Client: A phenylalanine sits in a loop of my target, right after an aspartate and a glutamate. I have a nanobody designed against that site, on a response regulator receiver and ANTAR domain protein from Bacillota.

Target: MENILLVVNSDKAKENIVQMLKSNASYKISVSRNCCEASRALVDNIFDLVIINTPLPDEFGSELALNITESTSCGVLLIVKNDLVDEISQIVENAGVFVIGKPISKAMFFQTLKLVSAFHNRISNLKNENDVLKNKIQEIKLVDRAKCVLIEYLNMSENEAHKYIEKQAMNNRLTKVDVANDILKTYDSKVN

Starting nanobody: EVQLVESGGGLVQAGGSLRLSCAASGSTLAESSNRWYRQAPGKQRELVASIIRQGLREYVDSVKGRFTISRDNAENTLYLQMNSLKPEDTAVYYCWDRPGGLLGPGYWGQGTQVTVSS

The predicted pose of the binder on its target:
């Protein structure tokens, strides 16, 4: 977690939050004063965490938080008046928005940052694992297509086609995907 | 095309009540963020209340407990119930909707005048 967007209208609140952030770690902090500026910054840049100190002058901030979770993988921390924490949490919590009340205690702020960072890392890891699994599924489909070609055109059993691909990969120091591609290229013109 | 038409404004004595309506066409209010803004003479337009599609209602401090935002989904109409009106509530009130979400354009109504006499 390195890039933070801080959305805050008050100079005093900005200074307080920036100081707490700097005392915790070396962050790259960008500041927006309202929702419009924040929306523009989110289009132009990639952030790991968005911190919203409500209310903002152009909207309250809860809608911005929800929209960010819908359109990005950013962690979102929403800072509200303490008497609003329960009401707002009931609506935004299920979208993955973290809510803390004012006045902000240093201990609560840092503990919340650790939770948001852990949540962000978990979401990013799940996205990466999903991409790896999608790639692996495509590779399996490719190898299976190559097996079907070997079965159809060379009269192999499924087991013989499987072992043939494994043996070709081992003997030529290639991946099964490389062997499958070679098989498919060889027989592609015969299909047409 | 998106159209928002406000009604229900008028002259009222301090302590009185009004209900503003905003009839929408060309969009579905329940699927987006809906807001009331107001603009007093010589002042900037300011946010008064919002209701988001998830149902959260929010208000500026100056109107909390006196104003209630609500939506009738069957009639596609946004409301602002204004109770215990004060002279400082005098303004043109505008309905606002953003059917395309965060990156979509916001749409404004024509406004309705609310005047609160002391």
């Amino acid at each position: 977690m390195e890039n933070i967007l801080l959305v805050v209208n008050s100079d005093k609140a900005k200074e307080n939050i920036v100081q707490m952030l700097k005392s915790n770690a070396s962050y790259k902090i960008s500041v927006s004063r309202n929702c419009c500026e924040a929306s523009r910054a989110l289009v132009d840049n990639i952030f790991d965490l968005v911190i919203i100190n409500t209310p903002l002058p152009d909207e309250f901030g809860s809608e911005l938080a929800l929209n960010i979770t819908e359109s990005t993988s950013c962690g979102v921390l929403l800072i509200v008046k303490n008497d609003l924490v329960d009401e707002i949490s009931q609506i935004v919590e299920n979208a993955g928005v973290f809510v803390i009340g004012k006045p902000i205690s240093k201990a609560m702020f840092f503990q919340t940052l650790k939770l948001v960072s852990a949540f962000h890392n978990r979401i990013s890891n799940l996205k990466n694992e999903n991409d790896v699994l999608k790639n692996k599924i495509q590779e399996i489909k490719l190898v299976d297509r190559a097996k079907c070609v070997l079965i159809e055109y060379l009269n192999m059993s499924e087991n013989e086609a499987h072992k043939y691909i494994e043996k070709q990969a081992m003997n030529n120091r290639l991946t099964k995907v490389d062997v499958a591609n070679d098989i498919l290229k060889t027989y592609d013109s015969k299909v047409n | 095309e998106v159209q928002l038409v406000e009604s229900g404004g008028g002259l009222v004595q301090a302590g009185g009540s009004l209900r503003l309506s905003c009839a929408a066409s060309g969009s579905t209010l329940a699927e987006s963020s809906n807001r009331w803004y107001r603009q007093a003479p010589g002042k900037q337009r300011e946010l008064v209340a919002s209701i988001i599609r998830q149902g959260l209602r929010e208000y500026v401090d100056s109107v909390k407990g006196r104003f209630t935002i609500s939506r009738d989904n069957a009639e596609n109409t946004l409301y602002l119930q204004m109770n215990s009106l004060k002279p400082e509530d005098t303004a043109v009130y505008y309905c606002w909707d953003r059917p395309g979400g965060l990156l979509g354009p916001g749409y404004w109504g024509q406004g309705t005048q609310v005047t609160v006499s002391s």

Consultant: That is target F60, beside D58 and E59, with E63 on the following helix. Numbering runs sequentially along each chain, without an antibody scheme. All structures and binding outcomes here are computed, and none is measured.

Client: Binder I52, in CDR2, rests against target E63. Does I52P push predicted affinity up or down?

Consultant: Far down. No reliable bound structure emerges. Proline restricts the backbone and removes its amide hydrogen, which may distort CDR2.

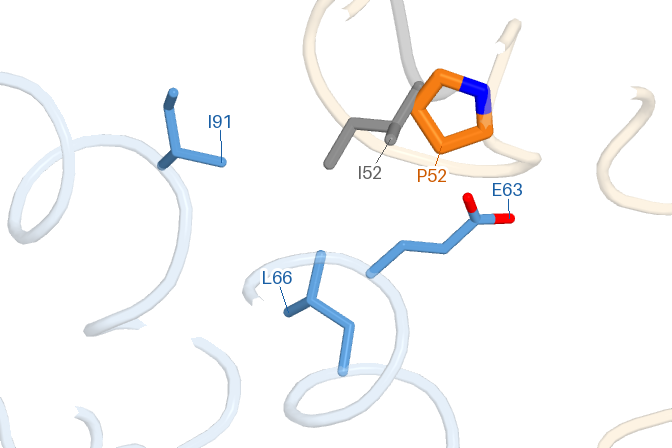
I52P near target E63, L66 and I91, with the old side chain gray, the new one orange and target residues blue. Throughout, dashed lines are the polar contacts of just the one model drawn; the text counts only contacts that most of the models share.

Client: Binder S50 touches target F60, and R98 in CDR3 forms a salt bridge with E63. Is S50I+R98Y modelled as better, worse or a tie?

Consultant: Much worse, with no dependable placement. Crowding at F60 or the lost charge could be responsible.

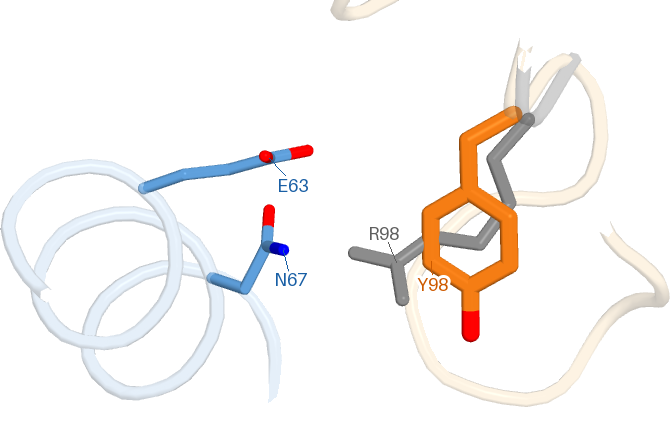
R98Y, overlaid on the parent's pose, near target E63 and N67.

Client: Binder R35, in CDR1, hydrogen-bonds to the target's D58 backbone, lies against E59 and forms salt bridges with E59 and E63. Does R35K retain, exceed or fall short of the parent sequence's predicted binding?

Consultant: It roughly retains it, and the parent stays. Lysine keeps the backbone bond and packing without the salt bridges, suggesting those add little.

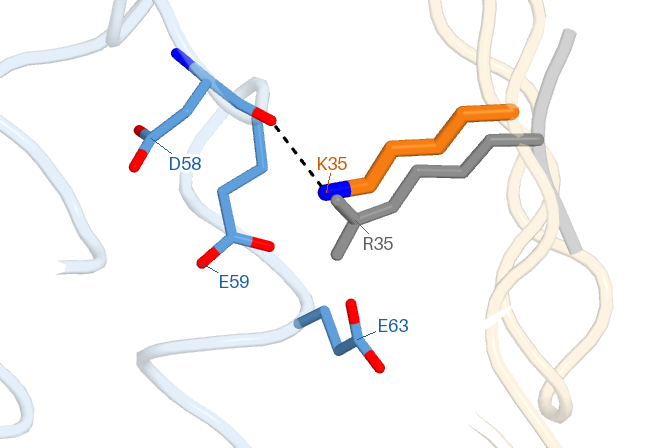
R35K near target D58, E59 and E63.

Client: Binder S33, in CDR1, touches and hydrogen-bonds to target E63. Which way does S33W move predicted affinity?

Consultant: Sharply down, leaving no convincing complex. Tryptophan loses the hydroxyl, and its broad double ring may fit poorly here.

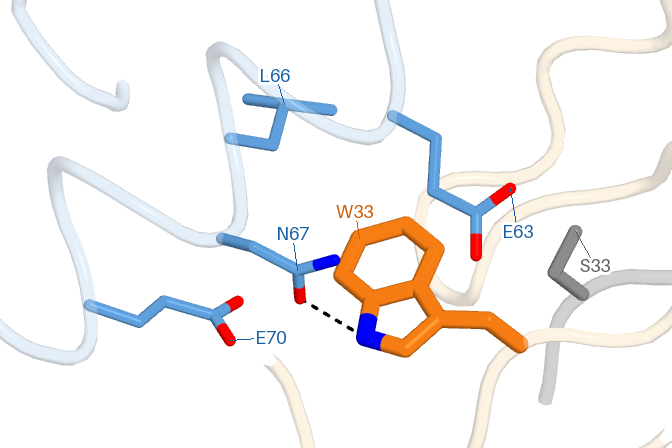
S33W near target E63, L66, N67 and E70.

Client: Binder L56 in CDR2 contacts target E87, I88 and I91, while L102 in CDR3 contacts S39 and N67. Better, worse or tie for L56H+L102Q?

Consultant: Much worse in the prediction, and the binding arrangement is unresolved. Both leucines become polar, probably sacrificing hydrophobic packing, though neither mutation is isolated.

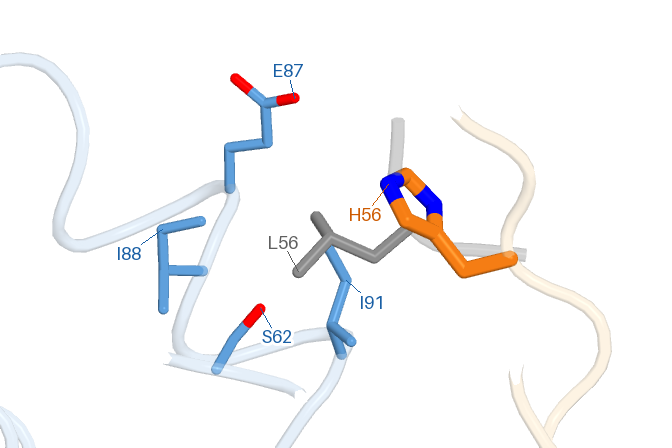
L56H near target S62, E87, I88 and I91.

Client: S33H+L56Y+L102G replaces those same leucines and the serine at target E63. Does it match, exceed or fall short of the parent's modelled binding?

Consultant: It falls far short, without a trustworthy pose. Glycine removes a packing side chain and either ring might fit badly, but I cannot separate their effects.

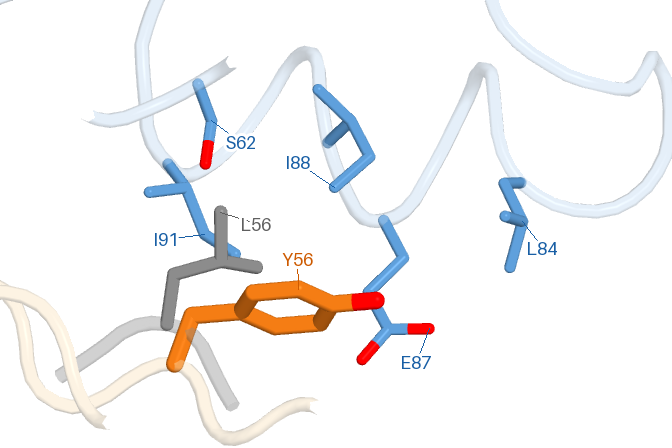
L56Y near target S62, L84, E87, I88 and I91.

Client: Binder S50, Q54 and L103 touch target F60, L66 and V43, respectively. Does S50F+Q54S+L103F raise or lower expected affinity?

Consultant: It lowers it greatly, and the model cannot settle the complex. Crowding is plausible, since this is another poor candidate with a larger residue at 50, but the other mutations could matter as much.

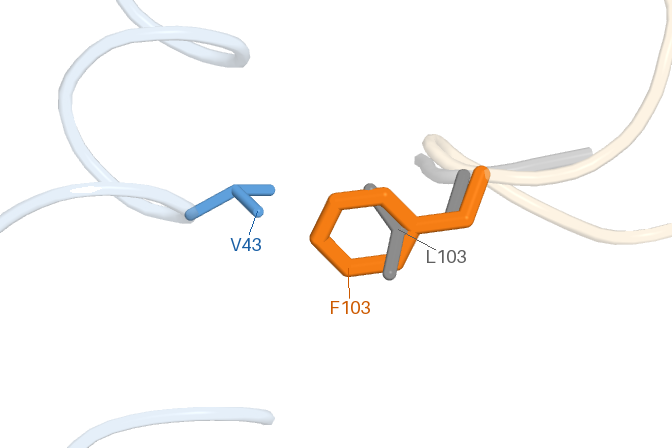
L103F, overlaid on the parent's pose, near target V43.

Client: Back at binder R35, which engages target D58, E59 and E63, how would you tag R35H: better, worse or tie?

Consultant: Better, by prediction, so it becomes the parent sequence. Histidine only grazes E59 and E63, and binder R98 loses its salt bridge with E63. The contacts do not explain the gain, though a shorter, mostly neutral side chain may be easier to bury.

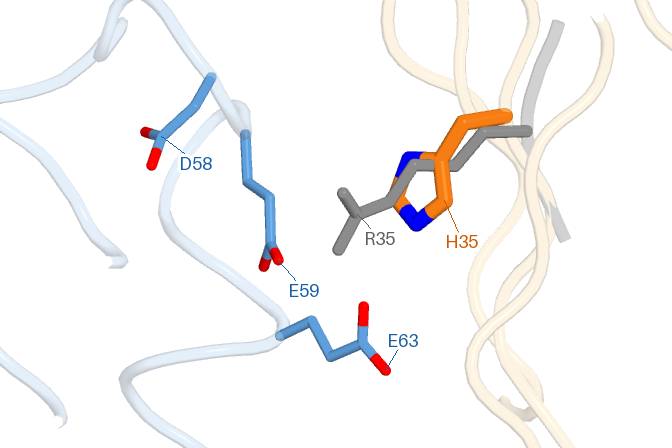
R35H near target D58, E59 and E63.

Client: Binder I52 lies against target E63, R53 forms a salt bridge with E70, and L103 touches V43. Does I52T+R53K+L103A retain, exceed or fall short of the new parent's predicted binding?

Consultant: It exceeds it, and all three mutations carry forward. T52 contacts E63 and L66, K53 keeps the salt bridge, and A103 hardly reaches V43. Binder H35 now packs against E63, S50 hydrogen-bonds to it, and Q54 bonds to E70. Meanwhile binder S33 loses its bond to E63, L56 its contact with E87, and D61 its salt bridge with K81. Smaller side chains may let the loops settle differently, but no single mutation earns the credit.

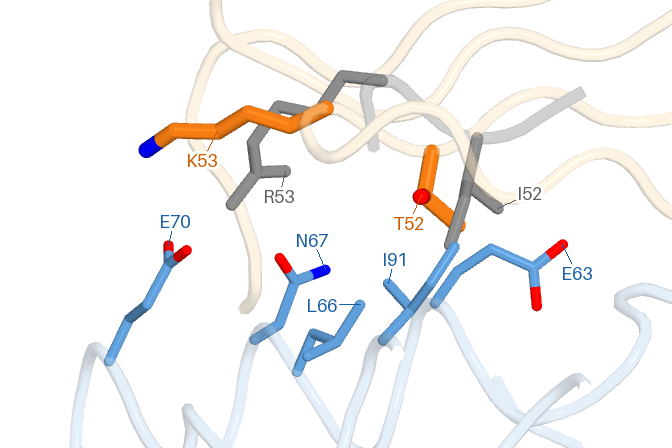
I52T+R53K near target E63, L66, N67, E70 and I91.

Client: Binder H35 now touches target E59 and E63 and hydrogen-bonds to E63. Does H35R send predicted affinity up or down?

Consultant: Down, so histidine stays. Arginine restores the salt bridges with those glutamates, but binder Y37 loses its bond to the D58 backbone, and R98 its bond to S39. The long side chain seems to disturb its neighbors more than its charge helps.

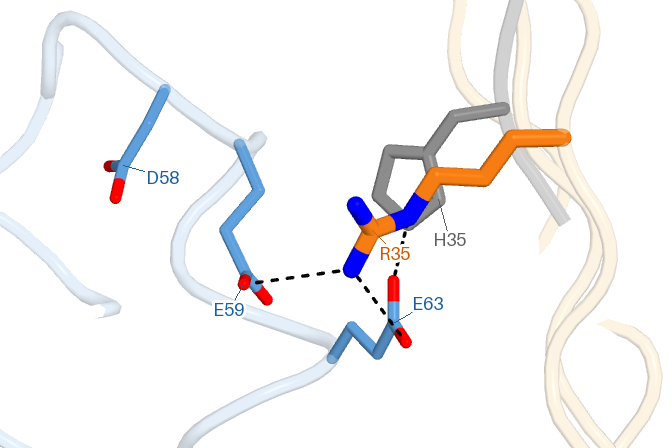
H35R near target D58, E59 and E63.

Client: In this parent, binder R98 hydrogen-bonds to target S39 and pairs with E59, while L102 contacts S39, L42, N67 and I68. Is R98N+L102A predicted to be better, worse or tied?

Consultant: Much worse, with no credible docking. Shortening both probably strips CDR3 of its charge pairing and much of its packing, though their shares are unknown.

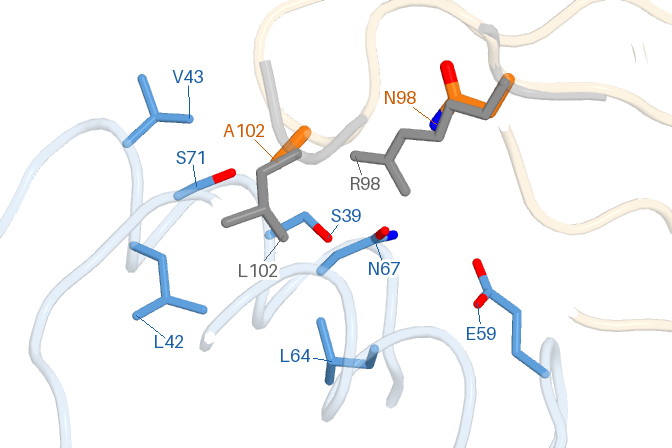
R98N+L102A, overlaid on the parent's pose, near target S39, L42, V43, E59, L64, N67 and S71.

Client: Binder S33 touches target E63, and H35 contacts E59 and bonds to E63. Does S33Y+H35N hold, exceed or fall short of the parent's computed binding?

Consultant: It exceeds it and becomes the parent sequence. Y33 lies against E59 and E63 and hydrogen-bonds to E59, while N35 just brushes D58 and E59. Binder K53 gives up its E70 salt bridge but packs against E63 and bonds to it through the backbone. L56 gains contact with I88, while S50 loses its bond to E63 and T52 its contact with L66. Tyrosine may take over the glutamates as asparagine makes room.

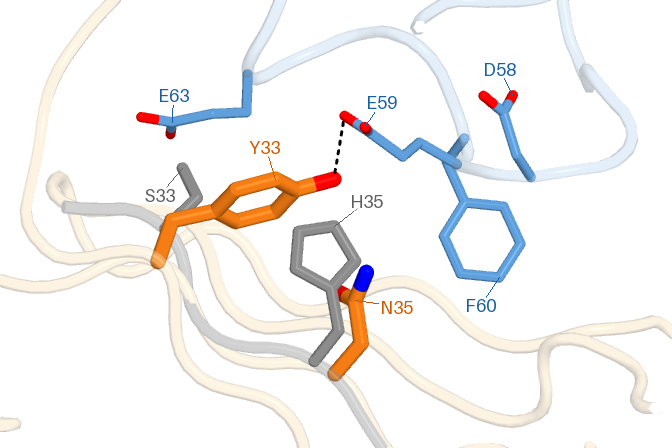
S33Y+H35N near target D58, E59, F60 and E63.

Client: Binder N35 makes only that light contact with target D58 and E59. Up or down for predicted affinity with N35S?

Consultant: Down, so asparagine stays. Serine has no persistent target contact, and binder Y33 loses its bond to E59, although K53 gains a salt bridge with E63. Asparagine may help position the tyrosine.

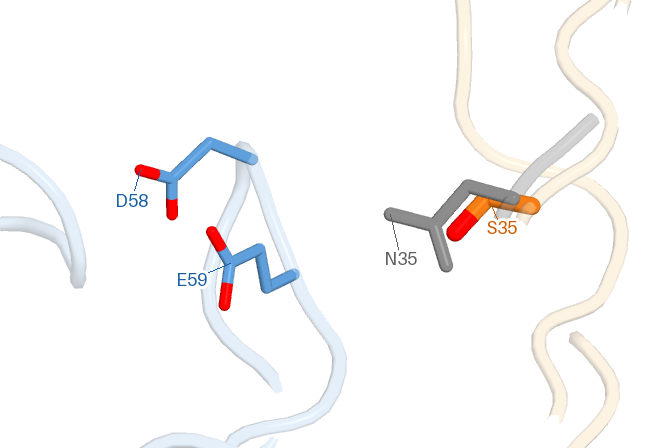
N35S near target D58 and E59.

Client: Binder Y33 spans target E59 and E63, hydrogen-bonding to E59. Which tag does Y33I get: better, worse or tie?

Consultant: Worse, by a large predicted margin. Isoleucine touches only E63, and binder T52 and K53 lose their hold on that residue. New contacts from K53 to E70, Q54 to I91 and L56 to E87 do not compensate. Tyrosine's reach and hydroxyl therefore appear important in this parent.

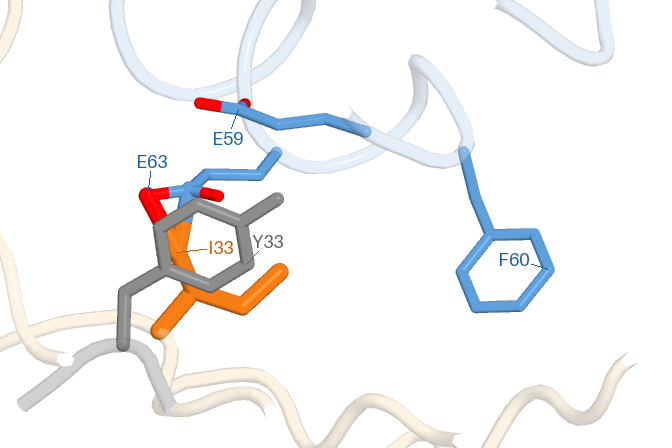
Y33I near target E59, F60 and E63.

Client: Besides Y33 on those glutamates, binder L56 contacts target I88 and I91, and G101 in CDR3 skims N67. Does Y33E+L56T+G101Y retain, exceed or fall short of the parent's predicted binding?

Consultant: It falls far short, with no reliable pose. Glutamate would face other negative charges, threonine offers less hydrophobic surface, and replacing glycine may strain CDR3. Any of these could contribute.

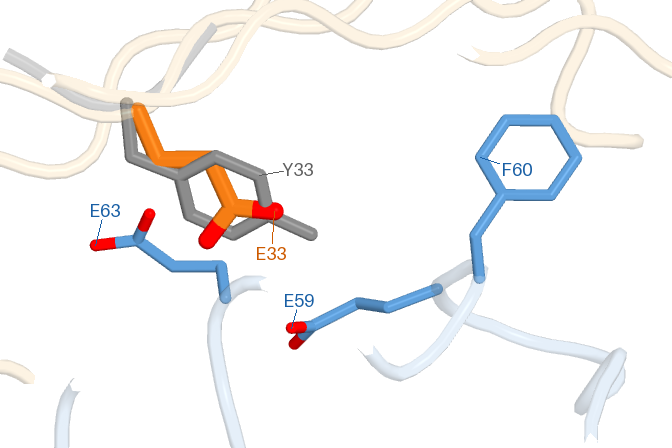
Y33E, overlaid on the parent's pose, near target E59, F60 and E63.

Client: Which design comes out best overall?

Consultant: The one carrying S33Y+R35N+I52T+R53K+L103A relative to the start. It is predicted to bind far better, with a confidently modelled interface.

Final nanobody: EVQLVESGGGLVQAGGSLRLSCAASGSTLAESYNNWYRQAPGKQRELVASITKQGLREYVDSVKGRFTISRDNAENTLYLQMNSLKPEDTAVYYCWDRPGGLAGPGYWGQGTQVTVSS

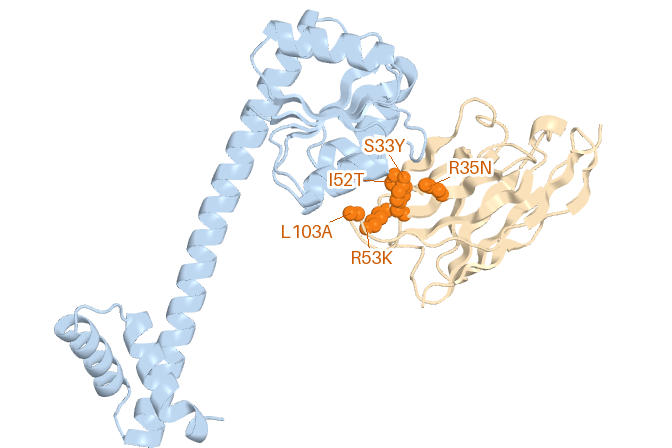
The whole final complex, with the target pale blue, the binder pale orange and side chains that differ from the start as orange spheres.

Client: What does this target want from a binder?

Consultant: At target E59 and E63, the predictions favor packing and hydrogen bonds over simply adding positive charge. That means tyrosine at binder 33, supported by a compact asparagine at 35, with T52 and the K53 backbone against E63 and R98 pairing with E59.

Target F60 is covered by binder L47, S50, E58 and V60. Binder Y37 bonds to the D58 backbone, E58 bonds to S62, and D61 pairs with K81. Of these binder positions, only 50 is varied, so the rest are supported by structure alone.

The predictions also favor keeping binder L56 against I88 and I91, and L102 against S39, L42 and N67, while alanine suffices at 103. Replacements at 50, 56, 98 and 102 all fare poorly, though always alongside other mutations. The clearest things to avoid, each in the parent where it appears, are proline at 52, tryptophan or isoleucine at 33, and arginine or serine at 35.